The target is a PAS domain-containing protein from Pseudomonadaceae, and the sequence used here may be just one domain of it. The binder is a nanobody (VHH) of 125 residues, numbered sequentially along the chain rather than by an antibody scheme.

Target: MDAIKQTLAILYTDSTGVITEVSSTLCLMLAYNARQLCGYHCSQLLVRGEEKATFRNLLGNFPITEKRQGYVQAVRGDSSLIWLDVTCIPLISLEGSHHKTLSIIKDGTSFMKQHRQLQNFMRANLDKL

Starting nanobody: QVQLVESGGGLVQAGGSLRLACIASGRSVSDYSVAWFRQAPGKEREFVAAITANRDRTYYGESVKGRFTISRDNAKNTVYLQMNRLKPEDTAVYFCAARRFGVADPSDPDEYDFWGQGTQVTVSS

Modelled complex:
């Protein structure tokens, strides 16, 4: 688990979405440290409004019951914007008494850049039809 | 939870200066993006200035740019608004607002979660 945390950008939340643990890779990606993030709801990292519309469609209400994936825009500690590729995986304890969510996070900037380039190409060729 | 108290408001002649303080308690202000907004009677709330949670980037409304300066003193847990060359149109209630973490639009009041009660600034002509 520690080797995965050192390699991947991940976070854990409780059943209500409050951050309980973050990897060092995620801290670097978002320009925060773990003590700044733990104890706060994960939606507070997102661009406002993003957590209401995209979070609901992508993740649903906490606790989540099935794996979900999508792209969300977050605000880093220096107020710069970043697109995140987020995969949320529900984890239930062996006793069934506690529910956690594991989120695996990747930088989504390259995807959004390629998406914009494709959109521009499609627009430029519509007038030729 | 962070609590915010404004101080330093009052009556001042046009062309004068005033320094507002936003004093935080309960939490260190160093982790917060902090902004000043103002509201004159019968008008919409207006963005004045902001300073970000990390790196202390600053933002100003067009009407105050070059006259007002926002700064942070972490040792005093306080954010200041230095207001110079005051004009009668600067007359308003000034509110300090904060959000933990960075904000995408520092000028949008909906970005901020914690608000002070406000302090009156009156600029006489």
């Amino acid at each position: 688990m520690d080797a995965i945390k050192q390699t991947l950008a991940i976070l854990y939340t409780d059943s209500t979405g409050v951050i309980t643990e973050v990897s060092s890779t995620l801290c670097l990606m978002l320009a925060y440290n773990a003590r700044q993030l733990c104890g706060y709801h994960c939606s507070q990292l997102l661009v406002r409004g993003e957590e209401k519309a995209t979070f609901r469609n992508l993740l649903g209400n906490f606790p989540i019951t099935e794996k979900r994936q999508g792209y969300v825009q977050a605000v880093r500690g220096d107020s710069s914007l970043i697109w995140l590729d987020v995969t949320c995986i529900p984890l239930i304890s062996l006793e069934g008494s506690h529910h956690k969510t594991l989120s695996i996070i990747k930088d989504g900037t390259s995807f959004m850049k390629q998406h914009r380039q494709l959109q521009n190409f499609m627009r430029a060729n519509l007038d030729k039809l | 939870q962070v609590q915010l108290v404004e101080s330093g408001g009052g009556l001042v002649q046009a062309g004068g200066s005033l320094r507002l303080a936003c004093i935080a308690s309960g939490r260190s202000v160093s982790d917060y993006s902090v902004a000043w907004f103002r509201q004159a009677p019968g008008k919409e709330r207006e963005f004045v200035a902001a300073i970000t949670a990390n790196r202390d980037r600053t933002y100003y409304g067009e009407s105050v740019k070059g006259r007002f300066t926002i700064s942070r003193d972490n040792a005093k847990n306080t954010v200041y608004l230095q207001m110079n060359r005051l004009k009668p149109e600067d007359t308003a209630v000034y509110f300090c607002a904060a959000r933990r973490f960075g904000v995408a639009d520092p000028s949008d009041p909906d970005e901020y979660d914690f608000w002070g009660q406000g302090t009156q600034v009156t600029v006489s002509s």

The site combines a helical face of the target (R35, Q36, L37, Q44, L45), strands (V75, R76, S79, L81) and loops (A31, Y32, Y40, V47, R48, G77, D78). The nanobody meets it mainly through CDR3, with support from CDR1 and CDR2. All structures and binding effects described here come from computation, not measurement. Each step mutates the current lead, which at first is the starting nanobody.

## Step 1: A104->L

The nanobody's A104, in CDR3, rests against the target's V47. With leucine in its place, predicted binding is greatly reduced, and the lead stands. The variant has no reliable docked position. A larger hydrophobic group can bury more surface, but only if there is room, and here there may be too little.

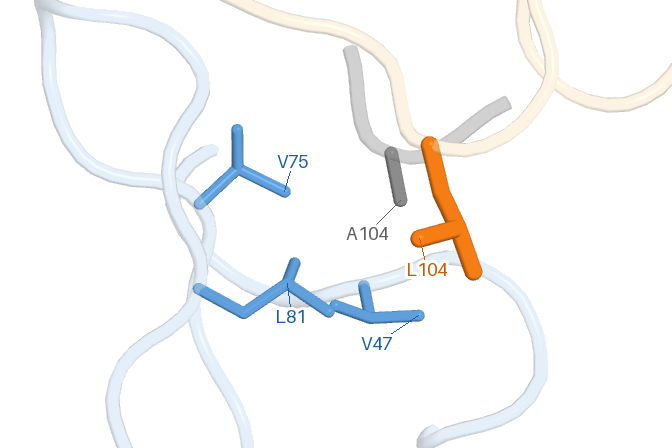
A104->L near the target's V47, V75 and L81, with the old side chain in gray, the new one in orange and target residues in blue. In every panel, a dashed line is a polar contact in that particular model; the text goes by what most predictions agree on, which may be fewer bonds.

## Step 2: N54->D + R100->N

In CDR2, N54 hydrogen-bonds to the backbone of the target's A31 and G77. In CDR3, R100 bonds to the target's Q36 backbone and to Y40, and also lies against that ring.

The pair is predicted to be severely damaging and is dropped. No convincing complex emerges. Aspartate cannot donate the hydrogen bonds of an amide, and asparagine lacks arginine's reach, so either mutation could be responsible.

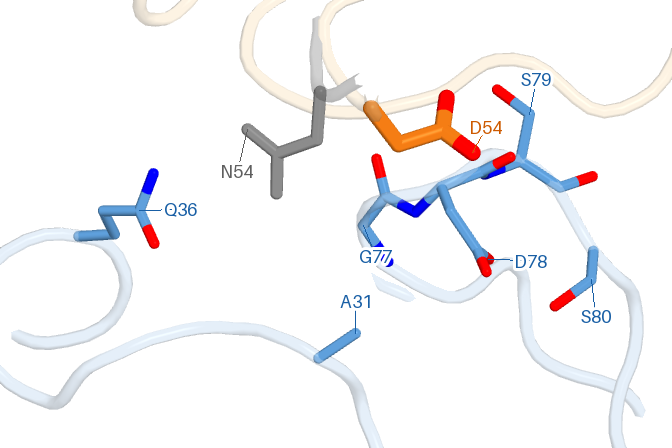
N54->D, overlaid on the earlier pose, with the target's A31, Q36, G77, D78, S79 and S80.

## Step 3: R99->N

R99 in CDR3 donates a hydrogen bond to the backbone of the target's Q44 and lies against the target's R48, despite their like charges. Asparagine removes this charge and is expected to hurt badly, so R99 stays.

The variant cannot be placed with confidence. Arginines can stack their flat guanidinium groups, and that packing, together with the bond to Q44, may outweigh the repulsion.

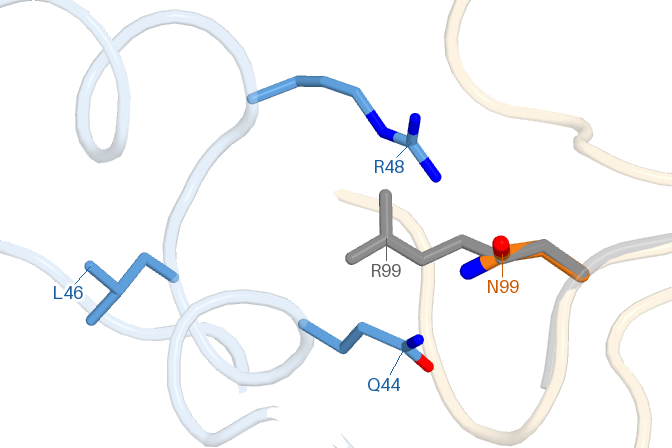
R99->N, overlaid on the earlier pose, with the target's Q44, L46 and R48.

## Step 4: R99->I

The same arginine, which spans the target's Q44 and R48, now becomes isoleucine. Predicted binding is again sharply reduced, leaving the lead as it was, and the docking is uncertain. A short, branched hydrocarbon offers no hydrogen bond and probably cannot reproduce arginine's extended contact.

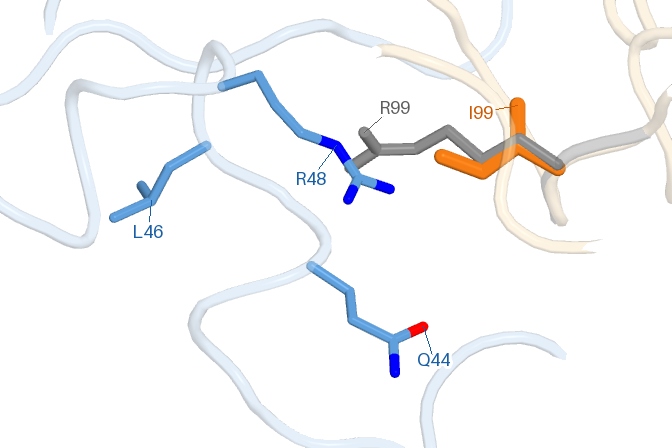
R99->I, overlaid on the earlier pose, with the target's Q44, L46 and R48.

## Step 5: A104->R

Arginine replaces the alanine that sits against the target's V47. This is expected to hurt, though less than leucine did, and it is not kept. No dependable pose is found. Bulk may again be the difficulty, and the new charge would lie near both hydrophobic side chains and the target's R48.

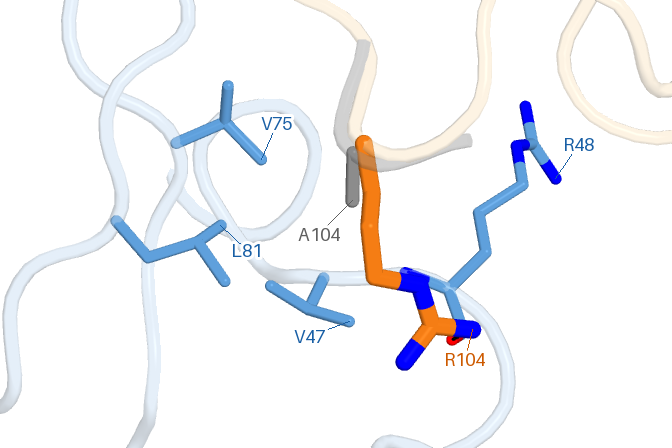
A104->R with the target's V47, R48, V75 and L81.

## Step 6: D56->G + G102->S

D56 in CDR2 has no steady contact with the target, while G102 in CDR3 hydrogen-bonds through its backbone to the target's Y32. Predicted binding is improved, and this variant becomes the current lead.

S102 keeps the bond to Y32, rests on the target's G77 and hydrogen-bonds to its backbone. G56 stays off the interface. The nanobody gives up backbone bonds from N54 to G77 and from V103 to the target's S79. A small hydroxyl suits an exposed stretch of backbone, making serine a plausible contributor, but glycine could also help by changing how CDR2 bends.

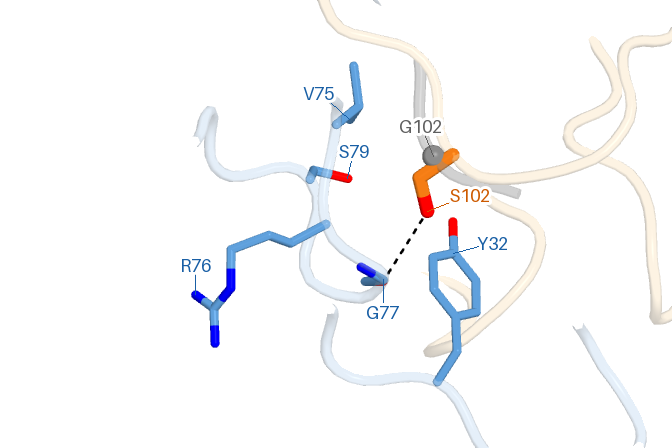
G102->S with the target's Y32, V75, R76, G77 and S79.

## Step 7: E111->Q + Y112->Q

Both CDR3 residues lie by the target's R48: E111 bonds to it through the backbone, and Y112 only grazes it. Two glutamines are predicted to be highly damaging and are not adopted.

The model settles on no clear arrangement. A backbone bond need not depend on the side chain, so the cause may be the loss of negative charge near R48, or of an aromatic ring that supports the loop.

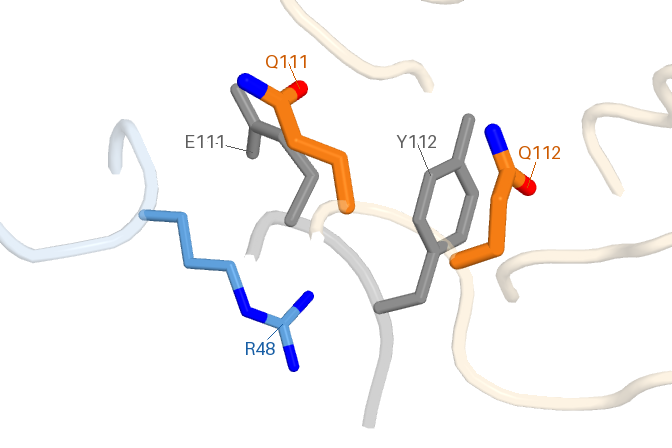
E111->Q + Y112->Q with the target's R48.

## Step 8: Y32->R

The nanobody's own Y32, in CDR1, lightly touches the target's Y40. Arginine here reduces predicted binding, so the tyrosine remains. The new side chain finds no lasting partner on the target. So faint a lost contact hardly explains the result, and the ring may instead help organize the nanobody's loops.

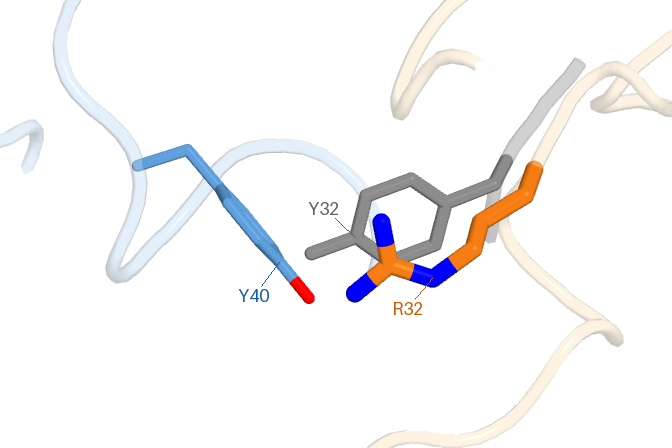
The nanobody's Y32->R with the target's Y40.

## Step 9: T52->F + R100->M

T52 in CDR2 brushes the target's S79, and R100 bonds to the target's Q36 backbone while lying on Y40. Together the mutations are expected to hurt, and the lead is retained.

The predicted placement is unreliable. Methionine could cover a ring but cannot replace arginine's hydrogen bond, while phenylalanine may crowd CDR2. Their effects cannot be separated.

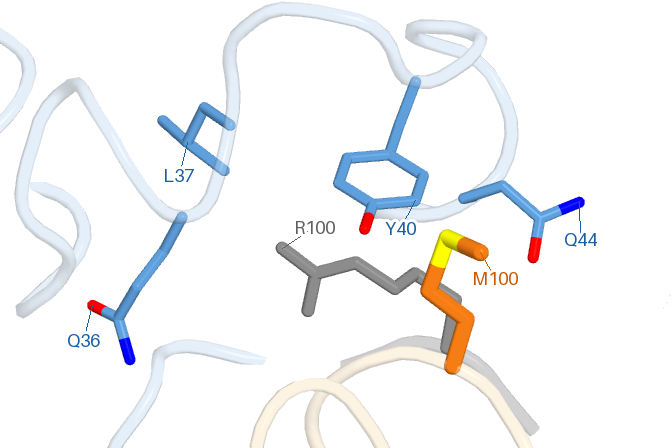
R100->M with the target's Q36, L37, Y40 and Q44.

## Step 10: A53->I

A53 in CDR2 makes no consistent contact with the target. Isoleucine is predicted to be advantageous and joins D56->G and G102->S in the current lead.

I53 reaches just far enough to touch the target's Y32, Q36 and G77. Nearby, S102 gains a bond to the backbone of the target's R76, while F101 loses its packing on the target's L37. The larger side chain probably fills spare space at the edge of the interface and lets neighboring residues resettle.

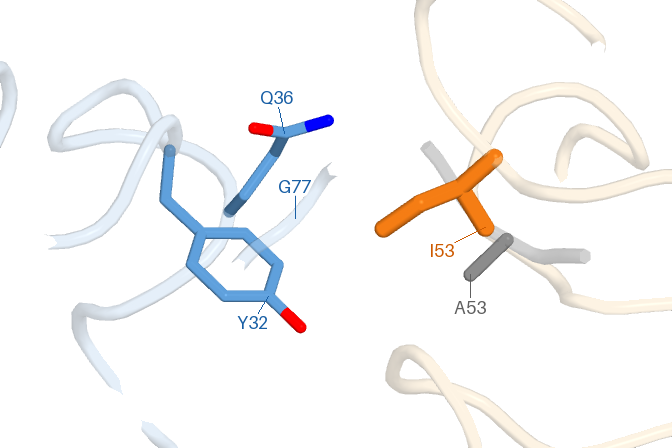
A53->I with the target's Y32, Q36 and G77.

## Step 11: F101->H

F101 in CDR3 nestles among the target's Y32, Y40, Q44 and L45. With histidine, predicted binding is strongly reduced, and the mutation is discarded. No trustworthy pose remains. Histidine keeps a ring, but its polar nitrogens are likely a poor match for this largely hydrophobic hollow.

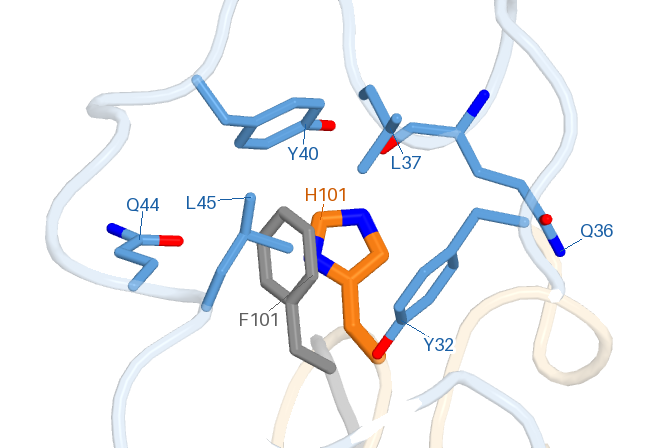
F101->H, overlaid on the earlier pose, with the target's Y32, Q36, L37, Y40, Q44 and L45.

## Step 12: F101->Q

Glutamine now takes the place of the phenylalanine between the target's Y32, Y40, Q44 and L45. It too is expected to hurt greatly and is set aside, with no well-defined docking. Burying an amide means stripping away its water, a cost this hollow probably cannot repay.

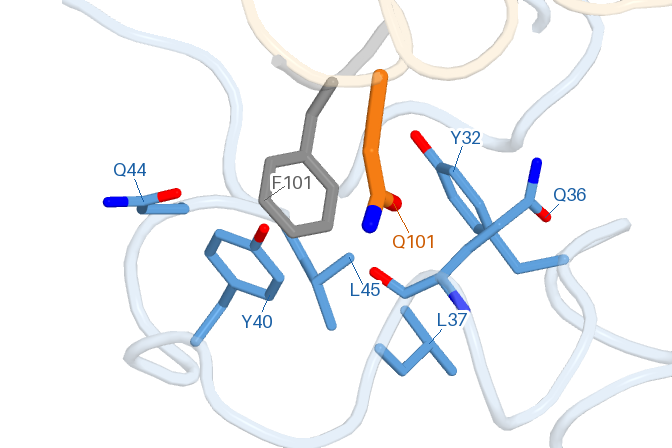
F101->Q, overlaid on the earlier pose, with the target's Y32, Q36, L37, Y40, Q44 and L45.

## Step 13: R27->K + D31->A

In CDR1, R27 skims the target's Y40, and D31 forms a salt bridge with the target's R35. Predicted binding is reduced, so both original residues stay.

Neither replacement holds a steady contact. R100 also loses a hydrogen bond to Y40, although F101 regains its packing on the target's L37. The missing salt bridge is the most obvious explanation, but lysine may share the blame.

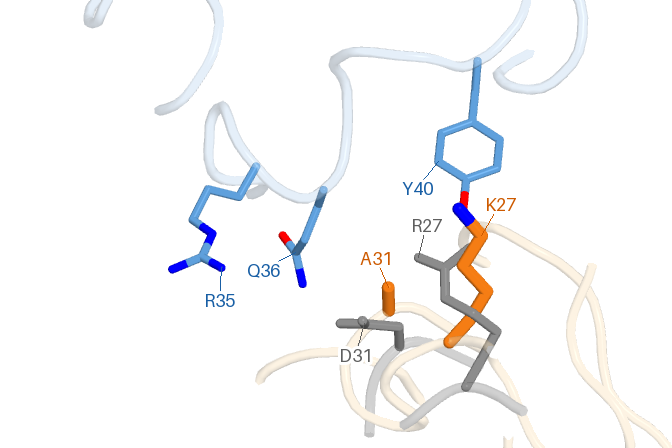
R27->K + D31->A with the target's R35, Q36 and Y40.

## Step 14: R99->K + A104->M

R99 still bonds to the target's Q44 backbone and lies against R48, while A104 now only lightly touches the target's V47, V75 and L81. The combination is predicted to be very damaging and is rejected.

M104 does pack against V47 and L81, and F101 reaches the target's L37. However, K99 keeps the repulsion with R48 without the packing or the bond to Q44, and S102 loses its bond to the target's R76. Positive charge alone seems insufficient at position 99, though methionine may also push the loop out of place. Added packing does not guarantee a better prediction.

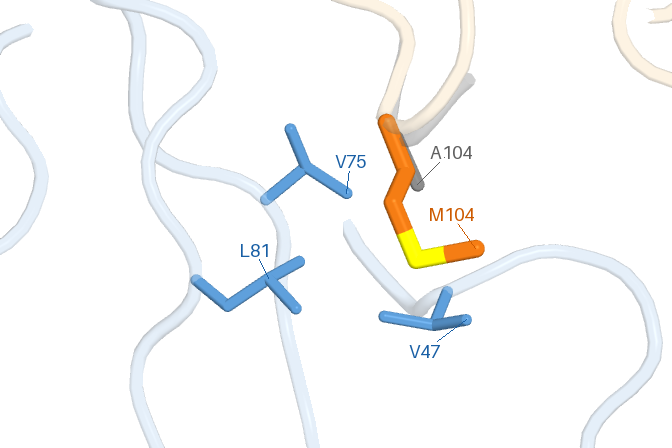
A104->M with the target's V47, V75 and L81.

## Step 15: F101->N + D113->Y

F101 occupies the hollow by the target's Y32, Y40, Q44 and L45, and D113 in CDR3 forms a salt bridge with the target's R48. Predicted binding is drastically reduced, and the lead holds.

The complex cannot be modelled convincingly. Asparagine is another polar residue in the hollow, and tyrosine removes a charge partner of R48, so both are suspects.

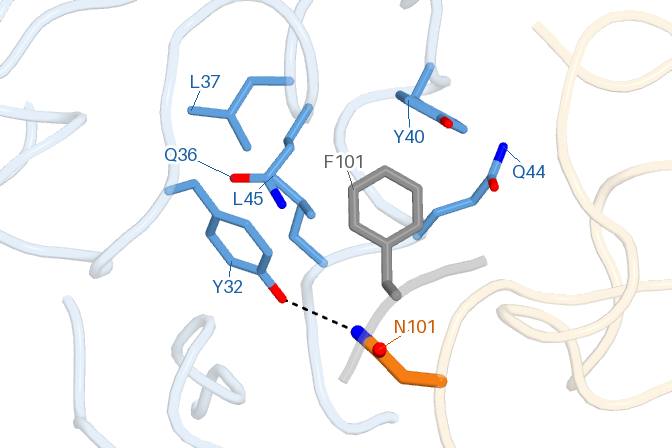
F101->N with the target's Y32, Q36, L37, Y40, Q44 and L45.

## Step 16: V103->G

V103 in CDR3 makes only glancing contact with the target's V75 and S79. Removing its side chain is expected to hurt, and valine is kept.

G103 forms a backbone bond to S79, and CDR2 finds new packing on the target's A31 and D78. In exchange, N54 loses its bonds to the target's Q36 and G77, and R99 loses its bond to Q44. Such scattered changes suggest that valine steadies the loop, whereas flexible glycine lets the interface shift.

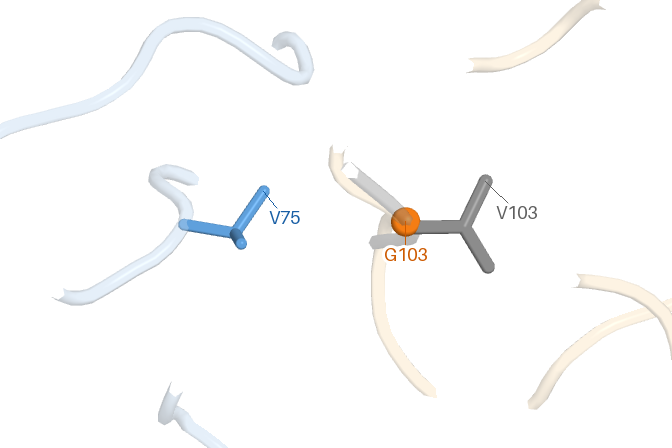
V103->G with the target's V75.

## Step 17: I53->N + R99->Y

I53 lightly contacts the target's Y32, Q36 and G77, and R99 bridges the target's Q44 and R48. This pair is predicted to do heavy damage and goes no further.

Its position on the target is uncertain. The result fits the earlier replacements of R99, but making position 53 polar could also contribute.

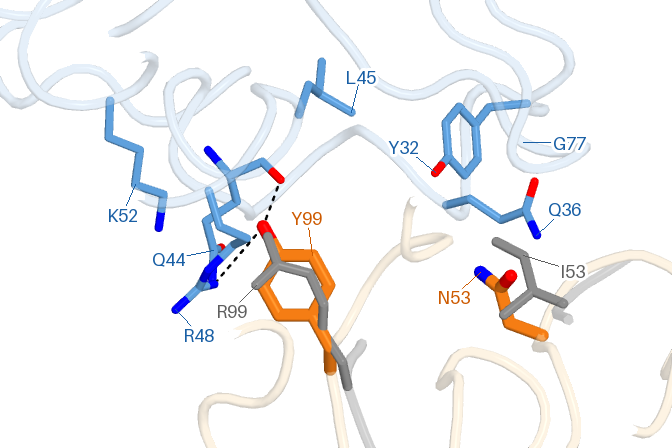
I53->N + R99->Y with the target's Y32, Q36, Q44, L45, R48, K52 and G77.

## Step 18: F101->L + D105->R

F101 lies against the target's Y32, Y40, Q44 and L45, whereas D105, also in CDR3, has no stable target contact. Predicted binding is improved, and both mutations enter the current lead.

L101 packs on the target's Y32, Q36 and Q44, and R105 makes no steady contact. R100 gains a hydrogen bond to Q44, while S102 stops packing on the target's G77. Given the results with polar residues, position 101 seems to need hydrophobic character more than a ring. The charge reversal at 105 may act indirectly, however, so leucine cannot take sole credit.

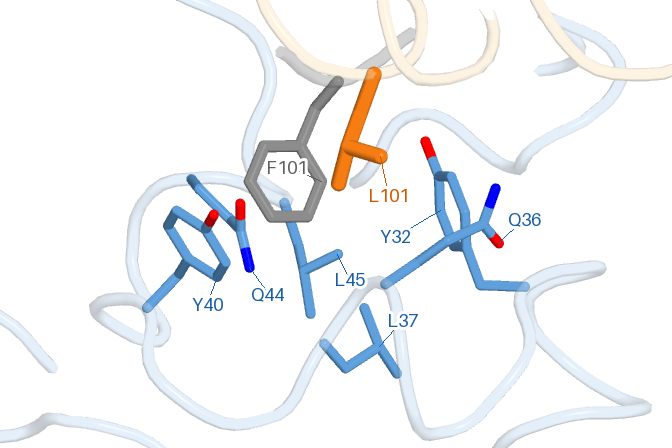
F101->L with the target's Y32, Q36, L37, Y40, Q44 and L45.

## The resulting design

The best design carries A53->I + D56->G + F101->L + G102->S + D105->R. Its predicted binding is greatly improved over the start, although the modelled interface is only moderately confident.

Final nanobody: QVQLVESGGGLVQAGGSLRLACIASGRSVSDYSVAWFRQAPGKEREFVAAITINRGRTYYGESVKGRFTISRDNAKNTVYLQMNRLKPEDTAVYFCAARRLSVARPSDPDEYDFWGQGTQVTVSS

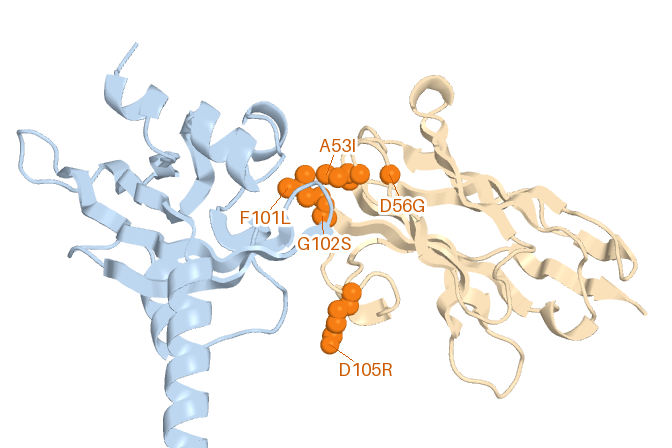
The whole final complex, with the target in pale blue, the nanobody in pale orange and side chains that differ from the start as orange spheres.

## What this target wants

The predictions favor an interface centered on CDR3. Position 101 prefers a hydrophobic side chain, leucine or phenylalanine, beside the target's Y32 and Q44. Arginine is favored at 99, against the target's R48, and appears useful at 100, where it covers the target's Y40 and bonds to Q36 and Q44. Serine at 102 suits the target's backbone at R76 and G77, valine at 103 seems to steady the loop, and a small alanine at 104 fits against the target's V47.

Around this center, the predictions favor isoleucine at 53, against the target's Y32, and retaining the nanobody's own Y32. The best design also keeps N54 for backbone hydrogen bonds, D31 opposite the target's R35, and E111 and D113 near the target's R48, though these were only mutated in pairs. G56 and R105 belong to improved variants, but their individual value is unknown.

The changes the predictions disfavor are polar residues at 101, replacing R99, enlarging A104, glycine at 103 and, more tentatively, removing the acidic residues that face the target's arginines.